# Shaping a minibinder for a guanylyltransferase

The target is 2-phospho-L-lactate guanylyltransferase from an Acidimicrobiaceae bacterium, possibly just one domain: MNEMTAVLIPIKSFNEAKERLSETLDKSERSILMQKMAETVISSSGSLSIWVVCDDDEVASWAESKNVSVIKVEKPGLNNAVEKGVNTLEEAGFSKVIIAHADLPNADDLQKCANFKGVTVVQDHKGDGTPVLVIPTGKGFRFSYGPNSFTAHILEAQRLGLPYRQLFDPKLSFDVDEPEDLKFIDY

The starting design is a 65-residue minibinder: QKLSKKEKRKILLKAYQEVSSIIFIIDQMDADSEEEKEEQKKLLKKYRKEHRKLFFKIFEVDKQQ

Here is the predicted structure of the unmutated complex.
Amino acid sequence: MNEMTAVLIPIKSFNEAKERLSETLDKSERSILMQKMAETVISSSGSLSIWVVCDDDEVASWAESKNVSVIKVEKPGLNNAVEKGVNTLEEAGFSKVIIAHADLPNADDLQKCANFKGVTVVQDHKGDGTPVLVIPTGKGFRFSYGPNSFTAHILEAQRLGLPYRQLFDPKLSFDVDEPEDLKFIDY
Amino acid sequence: QKLSKKEKRKILLKAYQEVSSIIFIIDQMDADSEEEKEEQKKLLKKYRKEHRKLFFKIFEVDKQQ
């Protein structure tokens, strides 16, 4: 019996993203960058089933054009989107979910993140967030994206008594949030 | 003494992982007073800045090879 793993990519909007970059990139430039980073994350998923969760019609249409599955949510918020996405994937028969942010321009080989049978957490380069999180479905894992999410997600794995590890991967740890980050994009 | 690029990367990665562990410990601290919360915030800022510096040093080592 093969383990069923999916990639879940929450995408809020291409047009309202990365306000911290607005002094460096205009709205059109930010939208193009966000789309290119999201395309890179999709490409890094290999042969895994790829699902975008979003509340925005433009993002949904974009994802359909990339031949990935779409989960459209009505309630806003990253934690709500991820919770709905994971629940949908569990109902579809997936036993493990790789949750990857869309702003990882150097992302590569997401499939390796699922090589561990428990929870895998990737810490962002700032030591704060969770750009990649791998969880088993059906365990009641609670998502705490936002400030200190790396710590919060490790504590949640501990609360559930799940095996967990940190994966140190510079390509997956690199999310774009500030103007200085732009010079480290490997395009 | 002159370190190879592989040896330099190993030292940087170890330091990076140690700073990651320090951040994790600080994040878990119970801070009951406003003074303790402000001290925790200050320590987090310090170590997150160091974490980011070490990350980019590793990135630069990887780029050279």
């Amino acid at each position: 019996m093969n383990e069923m793993t999916a990639v879940l990519i929450p995408i809020k909007s291409f047009n309202e993203a990365k306000e911290r970059l607005s002094e460096t990139l205009d709205k059109s430039e930010r939208s193009i960058l966000m789309q290119k980073m999201a395309e890179t994350v999709i490409s890094s998923s290999g042969s895994l089933s790829i699902w975008v969760v979003c509340d925005d019609d433009e993002v949904a249409s974009w994802a359909e054009s990339k031949n990935v599955s779409v989960i459209k949510v009505e309630k806003p918020g990253l934690n709500n989107a991820v919770e709905k996405g994971v629940n949908t994937l569990e109902e579809a028969g997936f036993s493990k979910v790789i949750i990857a942010h869309a702003d990882l321009p150097n992302a590569d080989d997401l499939q390796k993140c699922a090589n561990f049978k428990g929870v895998t957490v990737v810490q962002d380069h700032k030591g704060d967030g969770t750009p990649v999180l791998v969880i088993p479905t059906g365990k009641g894992f609670r998502f705490s994206y936002g400030p200190n999410s790396f710590t919060a997600h490790i504590l949640e794995a501990q609360r559930l008594g799940l095996p967990y590890r940190q994966l140190f991967d510079p390509k997956l740890s690199f999310d774009v949030d500030e103007p200085e980050d732009l010079k480290f994009i490997d395009y | 003494q002159k370190l190879s690029k592989k040896e330099k990367r190993k030292i940087l990665l170890k330091a990076y992982q140690e700073v990651s562990s320090i951040i994790f410990i600080i994040d878990q601290m119970d801070a009951d007073s406003e003074e303790e919360k402000e001290e925790q915030k200050k320590l987090l800022k310090k170590y997150r800045k160091e974490h980011r510096k070490l990350f980019f040093k590793i990135f630069e080592v990887d780029k050279q090879q």

Two binder helices cover the site. The first meets target Phe168, Gln166 and the helix bearing Thr151. The second follows the target's Gln123–Asp128 loop toward acidic Asp181 and hydrophobic Pro170, Phe174 and Phe184. Throughout, residues numbered above 100 are the target's, and all others are the binder's.

All structures and binding effects here are computed, not measured. Each candidate is built on the best design so far, and only improvements carry forward.

## p.Arg52His

Does p.Arg52His improve predicted binding over the starting design? No, it declines sharply. Arg52, on the second helix, forms a salt bridge with Asp181. Histidine hydrogen-bonds to His125 but loses that bridge, suggesting that this position needs arginine's reach and charge.

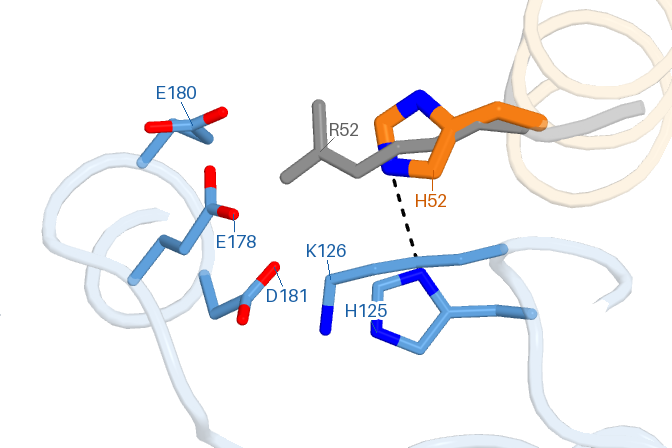
p.Arg52His, with the old side chain gray, the new one orange, and target residues including His125 and Asp181 blue. Each close-up shows one of several predicted models, with close polar atoms joined by dashes; the description keeps to bonds found in a majority of the models.

## p.Asp62Ile

Does p.Asp62Ile push predicted affinity up or down? Down. Near the binder's end, Asp62 only grazes Pro170, whereas isoleucine packs against it. The added contact does not explain the decline.

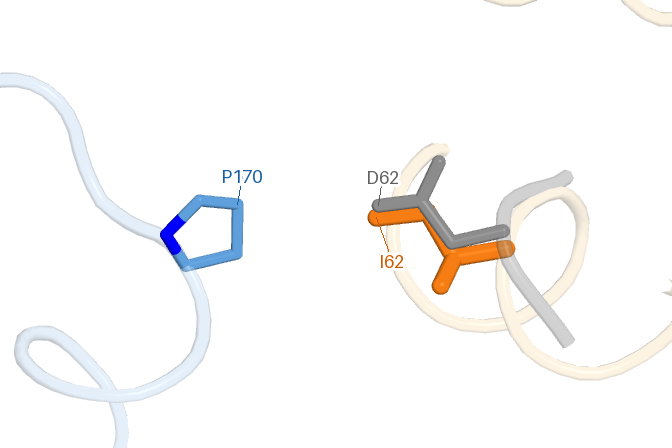
p.Asp62Ile beside target Pro170.

## p.Arg48Tyr and p.Phe56Asn

Keep or toss p.Arg48Tyr with p.Phe56Asn? Toss; modelled binding worsens greatly. Tyr48 retains a hydrogen bond to Asn148 but loses arginine's salt bridge with Asp128 and its bond to the Gly127 backbone. Asn56 gives up the packing against His125, Phe174 and Phe184. Either loss could be responsible.

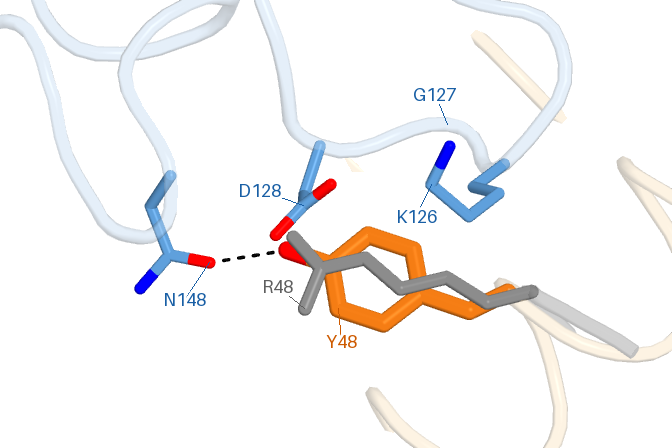
p.Arg48Tyr with target Gly127, Asp128 and Asn148.

## p.Gln17Phe and p.Arg52Pro

Do p.Gln17Phe and p.Arg52Pro leave predicted binding unchanged? No, it falls steeply. Phe17, on the first helix, keeps the Phe168 contact and adds Gln166. Pro52 still touches His125 but loses the Asp181 salt bridge. Proline also tends to disrupt helices, making it the likelier cause.

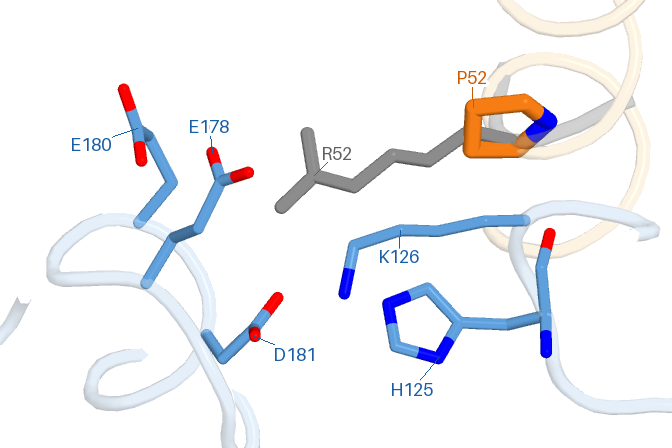
p.Arg52Pro with target His125, Glu180 and Asp181.

## p.Phe55Ala

Where does p.Phe55Ala land relative to the best design so far? Above it in predicted binding, so it carries forward. Phe55 lies against His125, Pro170 and Phe174, while alanine keeps only His125. Nearby, Phe56 now reaches Glu180, Ile58 meets Pro170 and Phe59 meets His125. Removing the bulky ring may let the second helix settle better.

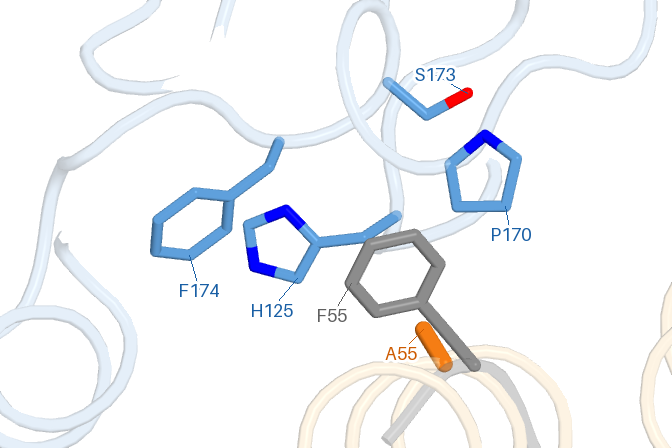
p.Phe55Ala with target His125, Pro170 and Phe174.

## p.Tyr16Leu and p.Asp27Val

Do p.Tyr16Leu and p.Asp27Val improve on the best design so far? Yes, predicted binding improves, and both first-helix replacements stay. Leu16 rests on Phe168 as tyrosine does. Val27 keeps aspartate's packing against Asn148 and Thr151 without the hydrogen bond to Thr151. Valine may be cheaper to bury than a charge, though neither replacement is tested alone.

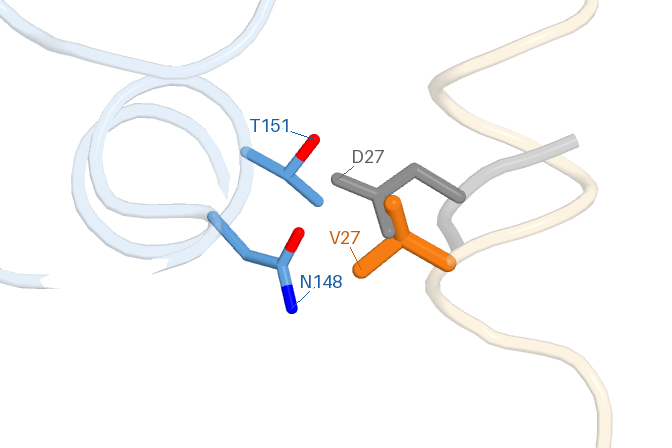
p.Asp27Val beside target Asn148 and Thr151.

## p.Leu16Tyr and p.Phe59Asn

Which way do p.Leu16Tyr and p.Phe59Asn move computed affinity? Down. The restored tyrosine still meets Phe168. Asn59 retains Phe174 and Phe184 but loses phenylalanine's contacts with His125, Phe168 and Pro170. A small polar amide probably suits this hydrophobic patch poorly, although Tyr16 may contribute.

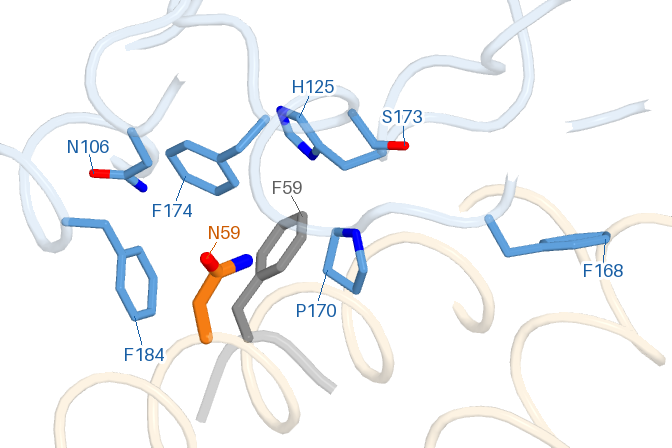
p.Phe59Asn with target Pro170, Phe174 and Phe184.

## p.Phe24Ser and p.Lys63Asp

Should p.Phe24Ser with p.Lys63Asp be kept or tossed? Tossed; predicted binding is far weaker. Phe24 covers Thr151, Ile154 and Leu155 on a target helix, whereas serine merely brushes Gln123. Asp63 loses lysine's hydrogen bond to the Lys183 backbone, and the binder shifts position. Phe24 may be an anchor, but the two effects cannot be separated.

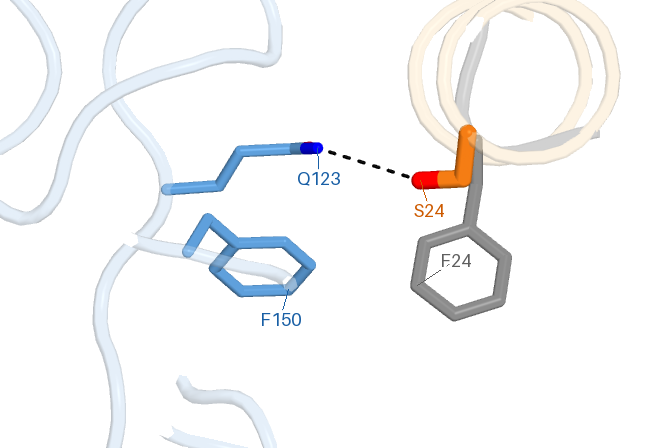
p.Phe24Ser near target Gln123 and Phe150, with the old binder overlaid on the new pose.

## p.Leu13Phe and p.Ile23Val

Is predicted binding unchanged by p.Leu13Phe with p.Ile23Val? Yes, roughly. Phe13 adds Pro170 to leucine's contact with Phe168, while position 23 stays at the fringe of the interface. Elsewhere, Phe24 loses its packing with Leu155 and His51 with Gln123, perhaps offsetting the gain.

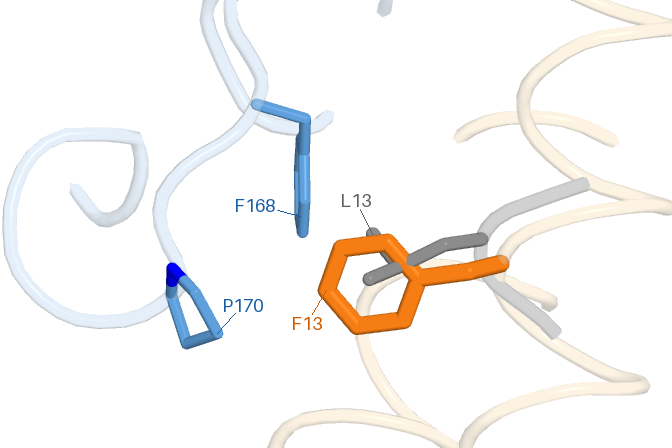
p.Leu13Phe beside target Phe168 and Pro170.

## p.Ile23Val

Where does p.Ile23Val alone stand against the best design so far? On par in modelled binding. Isoleucine skims Lys126 and Gly127, and valine skims only Gly127, so there seems to be little to lose.

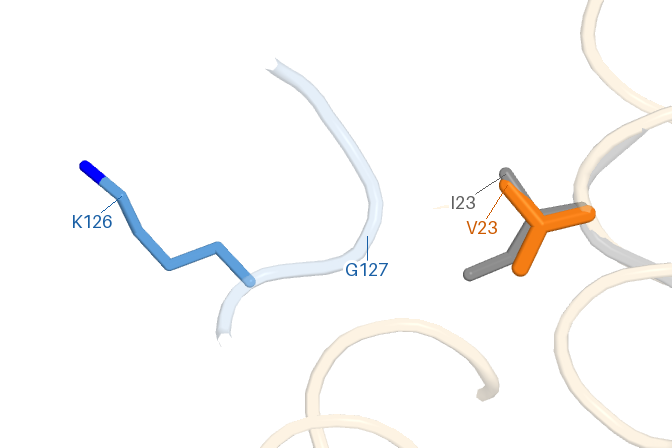
p.Ile23Val near target Lys126 and Gly127.

## p.Phe59Tyr

Is p.Phe59Tyr predicted to improve binding? No, it is about level. Tyrosine keeps Phe174 and Phe184 while letting go of His125, Phe168 and Pro170. Asn59 has the same partners in a less favorable candidate, hinting that side-chain character matters beyond which residues touch.

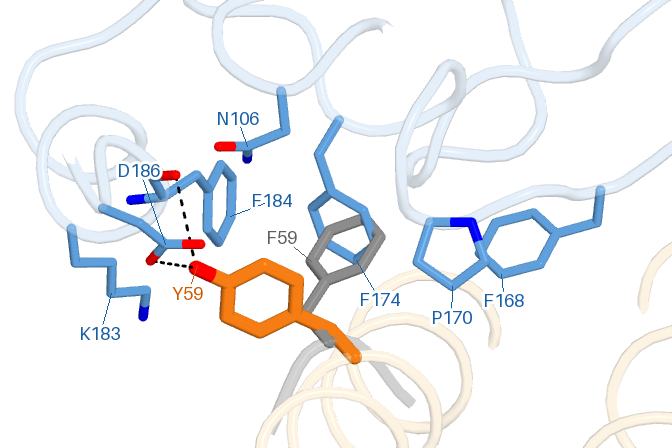
p.Phe59Tyr with target Pro170, Phe174 and Phe184.

## p.Val27Asn and p.Phe59Tyr

Do p.Val27Asn and p.Phe59Tyr push expected affinity up or down? Far down. Asn27 keeps valine's partners and adds a hydrogen bond to Thr151, while Tyr59 now sits against Pro170 and Phe184. Since Tyr59 alone is neutral, Asn27 is the likely cause. Its hydrogen bond may not repay the cost of pulling a polar group out of water.

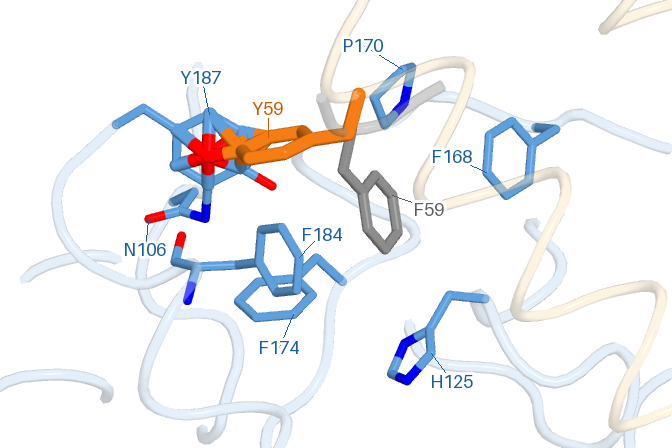
p.Phe59Tyr with target His125, Pro170 and Phe184.

## p.Leu44Thr and p.Phe56Arg

Keep or toss p.Leu44Thr with p.Phe56Arg? Toss; computed binding worsens. Thr44 loses leucine's faint contact with Asn148. Arg56 trades His125 for a salt bridge with Glu180 and still touches Phe184, but Phe59 loses that partner. The bridge may not make up for poorer hydrophobic packing, though Thr44 could also matter.

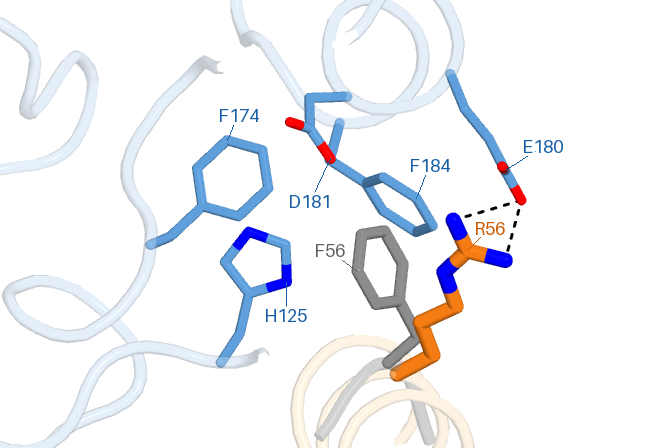
p.Phe56Arg with target His125, Glu180 and Phe184.

## p.Phe56Leu and p.Phe59Leu

Do p.Phe56Leu and p.Phe59Leu leave predicted binding unchanged? Yes, essentially. Leu56 keeps Phe184 and exchanges His125 for Phe174, while Leu59 retains only Pro170 and Phe174. Together they still cover the hydrophobic patch, which apparently does not require aromatic rings.

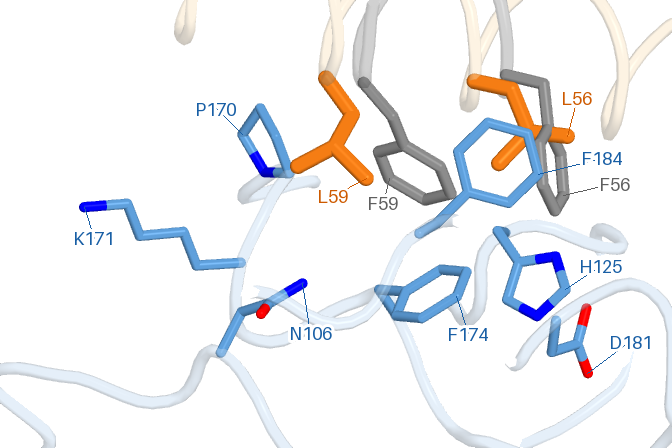
p.Phe56Leu and p.Phe59Leu with target Pro170, Phe174 and Phe184.

## p.Leu44Glu and p.Ile58Thr

Where does p.Leu44Glu with p.Ile58Thr land? Below the best design so far in predicted binding. Position 44 still grazes Asn148, position 58 still meets Phe168 and Pro170, and Asp62 gains a salt bridge with Lys171. These contacts do not explain the drop, though threonine's hydroxyl may suit its nonpolar neighbors poorly.

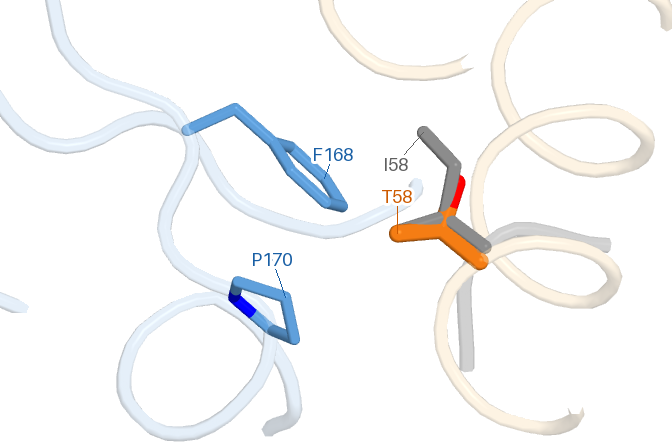
p.Ile58Thr beside target Phe168 and Pro170.

## p.His51Tyr and p.Phe56Ile

Do p.His51Tyr and p.Phe56Ile improve modelled binding? Yes, and both carry forward. Tyr51 preserves histidine's packing along the target loop and its hydrogen bond to Gln123, but bonds to the backbone of Asp124 instead of His125 and Gly127. Ile56 keeps Phe184 and swaps His125 for Phe174. A better fit at the loop, the patch or both could account for the gain.

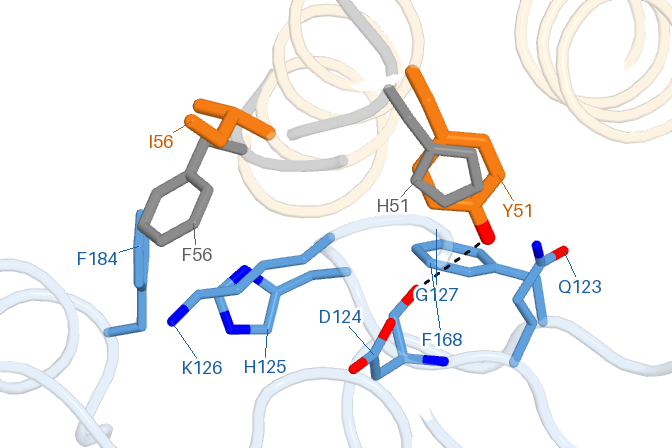
p.His51Tyr and p.Phe56Ile with target Gln123, Asp124, His125 and Phe184.

## p.Tyr51Glu

Does p.Tyr51Glu send predicted affinity up or down? Sharply down. The candidate cannot be placed reliably on the target, so its contacts are unknown. Plausibly, glutamate cannot reproduce the ring's packing along the loop and brings an unwelcome negative charge near Asp124 and Asp128.

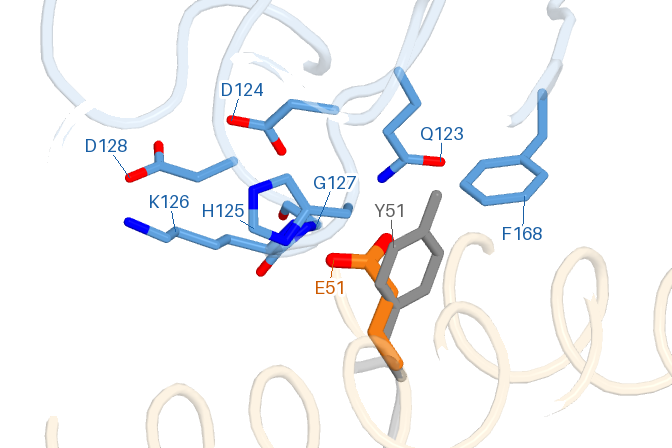
p.Tyr51Glu overlaid on the earlier design's pose, with target Gln123, Asp124 and Asp128.

## The resulting design

The best design overall carries p.Tyr16Leu, p.Asp27Val, p.His51Tyr, p.Phe55Ala and p.Phe56Ile: QKLSKKEKRKILLKALQEVSSIIFIIVQMDADSEEEKEEQKKLLKKYRKEYRKLAIKIFEVDKQQ

It is predicted to bind far better than the starting design, and its interface is modelled with confidence.

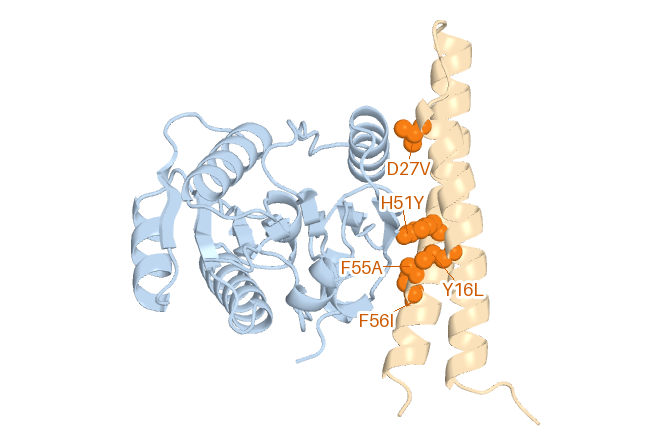
The whole final complex, with the target pale blue, the binder pale orange and the side chains that differ from the start as orange spheres.

## What this target wants

Around the target's loop and nearby acids, the predictions favor a binder with Arg52 reaching Glu180 and Asp181, Arg48 pairing with Asp128, and a hydrogen-bonding ring such as tyrosine at 51. At the hydrophobic patch, they favor a small alanine at 55 followed by larger, mostly nonpolar side chains at 56, 58 and 59.

On the first helix, the favored design places Leu13 and Leu16 against Phe168, Phe24 across the target helix, and nonpolar Val27 beside Thr151. Ser20 hydrogen-bonds to Gln123 and Gln166, though its importance is untested.

The predictions argue against removing Arg52, putting glutamate at 51 or isoleucine at 62, and making 27 polar. Less certainly, because the evidence comes from paired replacements, they discourage losing Phe24, Leu44 or Arg48, or placing strongly polar side chains on the hydrophobic patch. An extra hydrogen bond or salt bridge does not by itself ensure better predicted binding.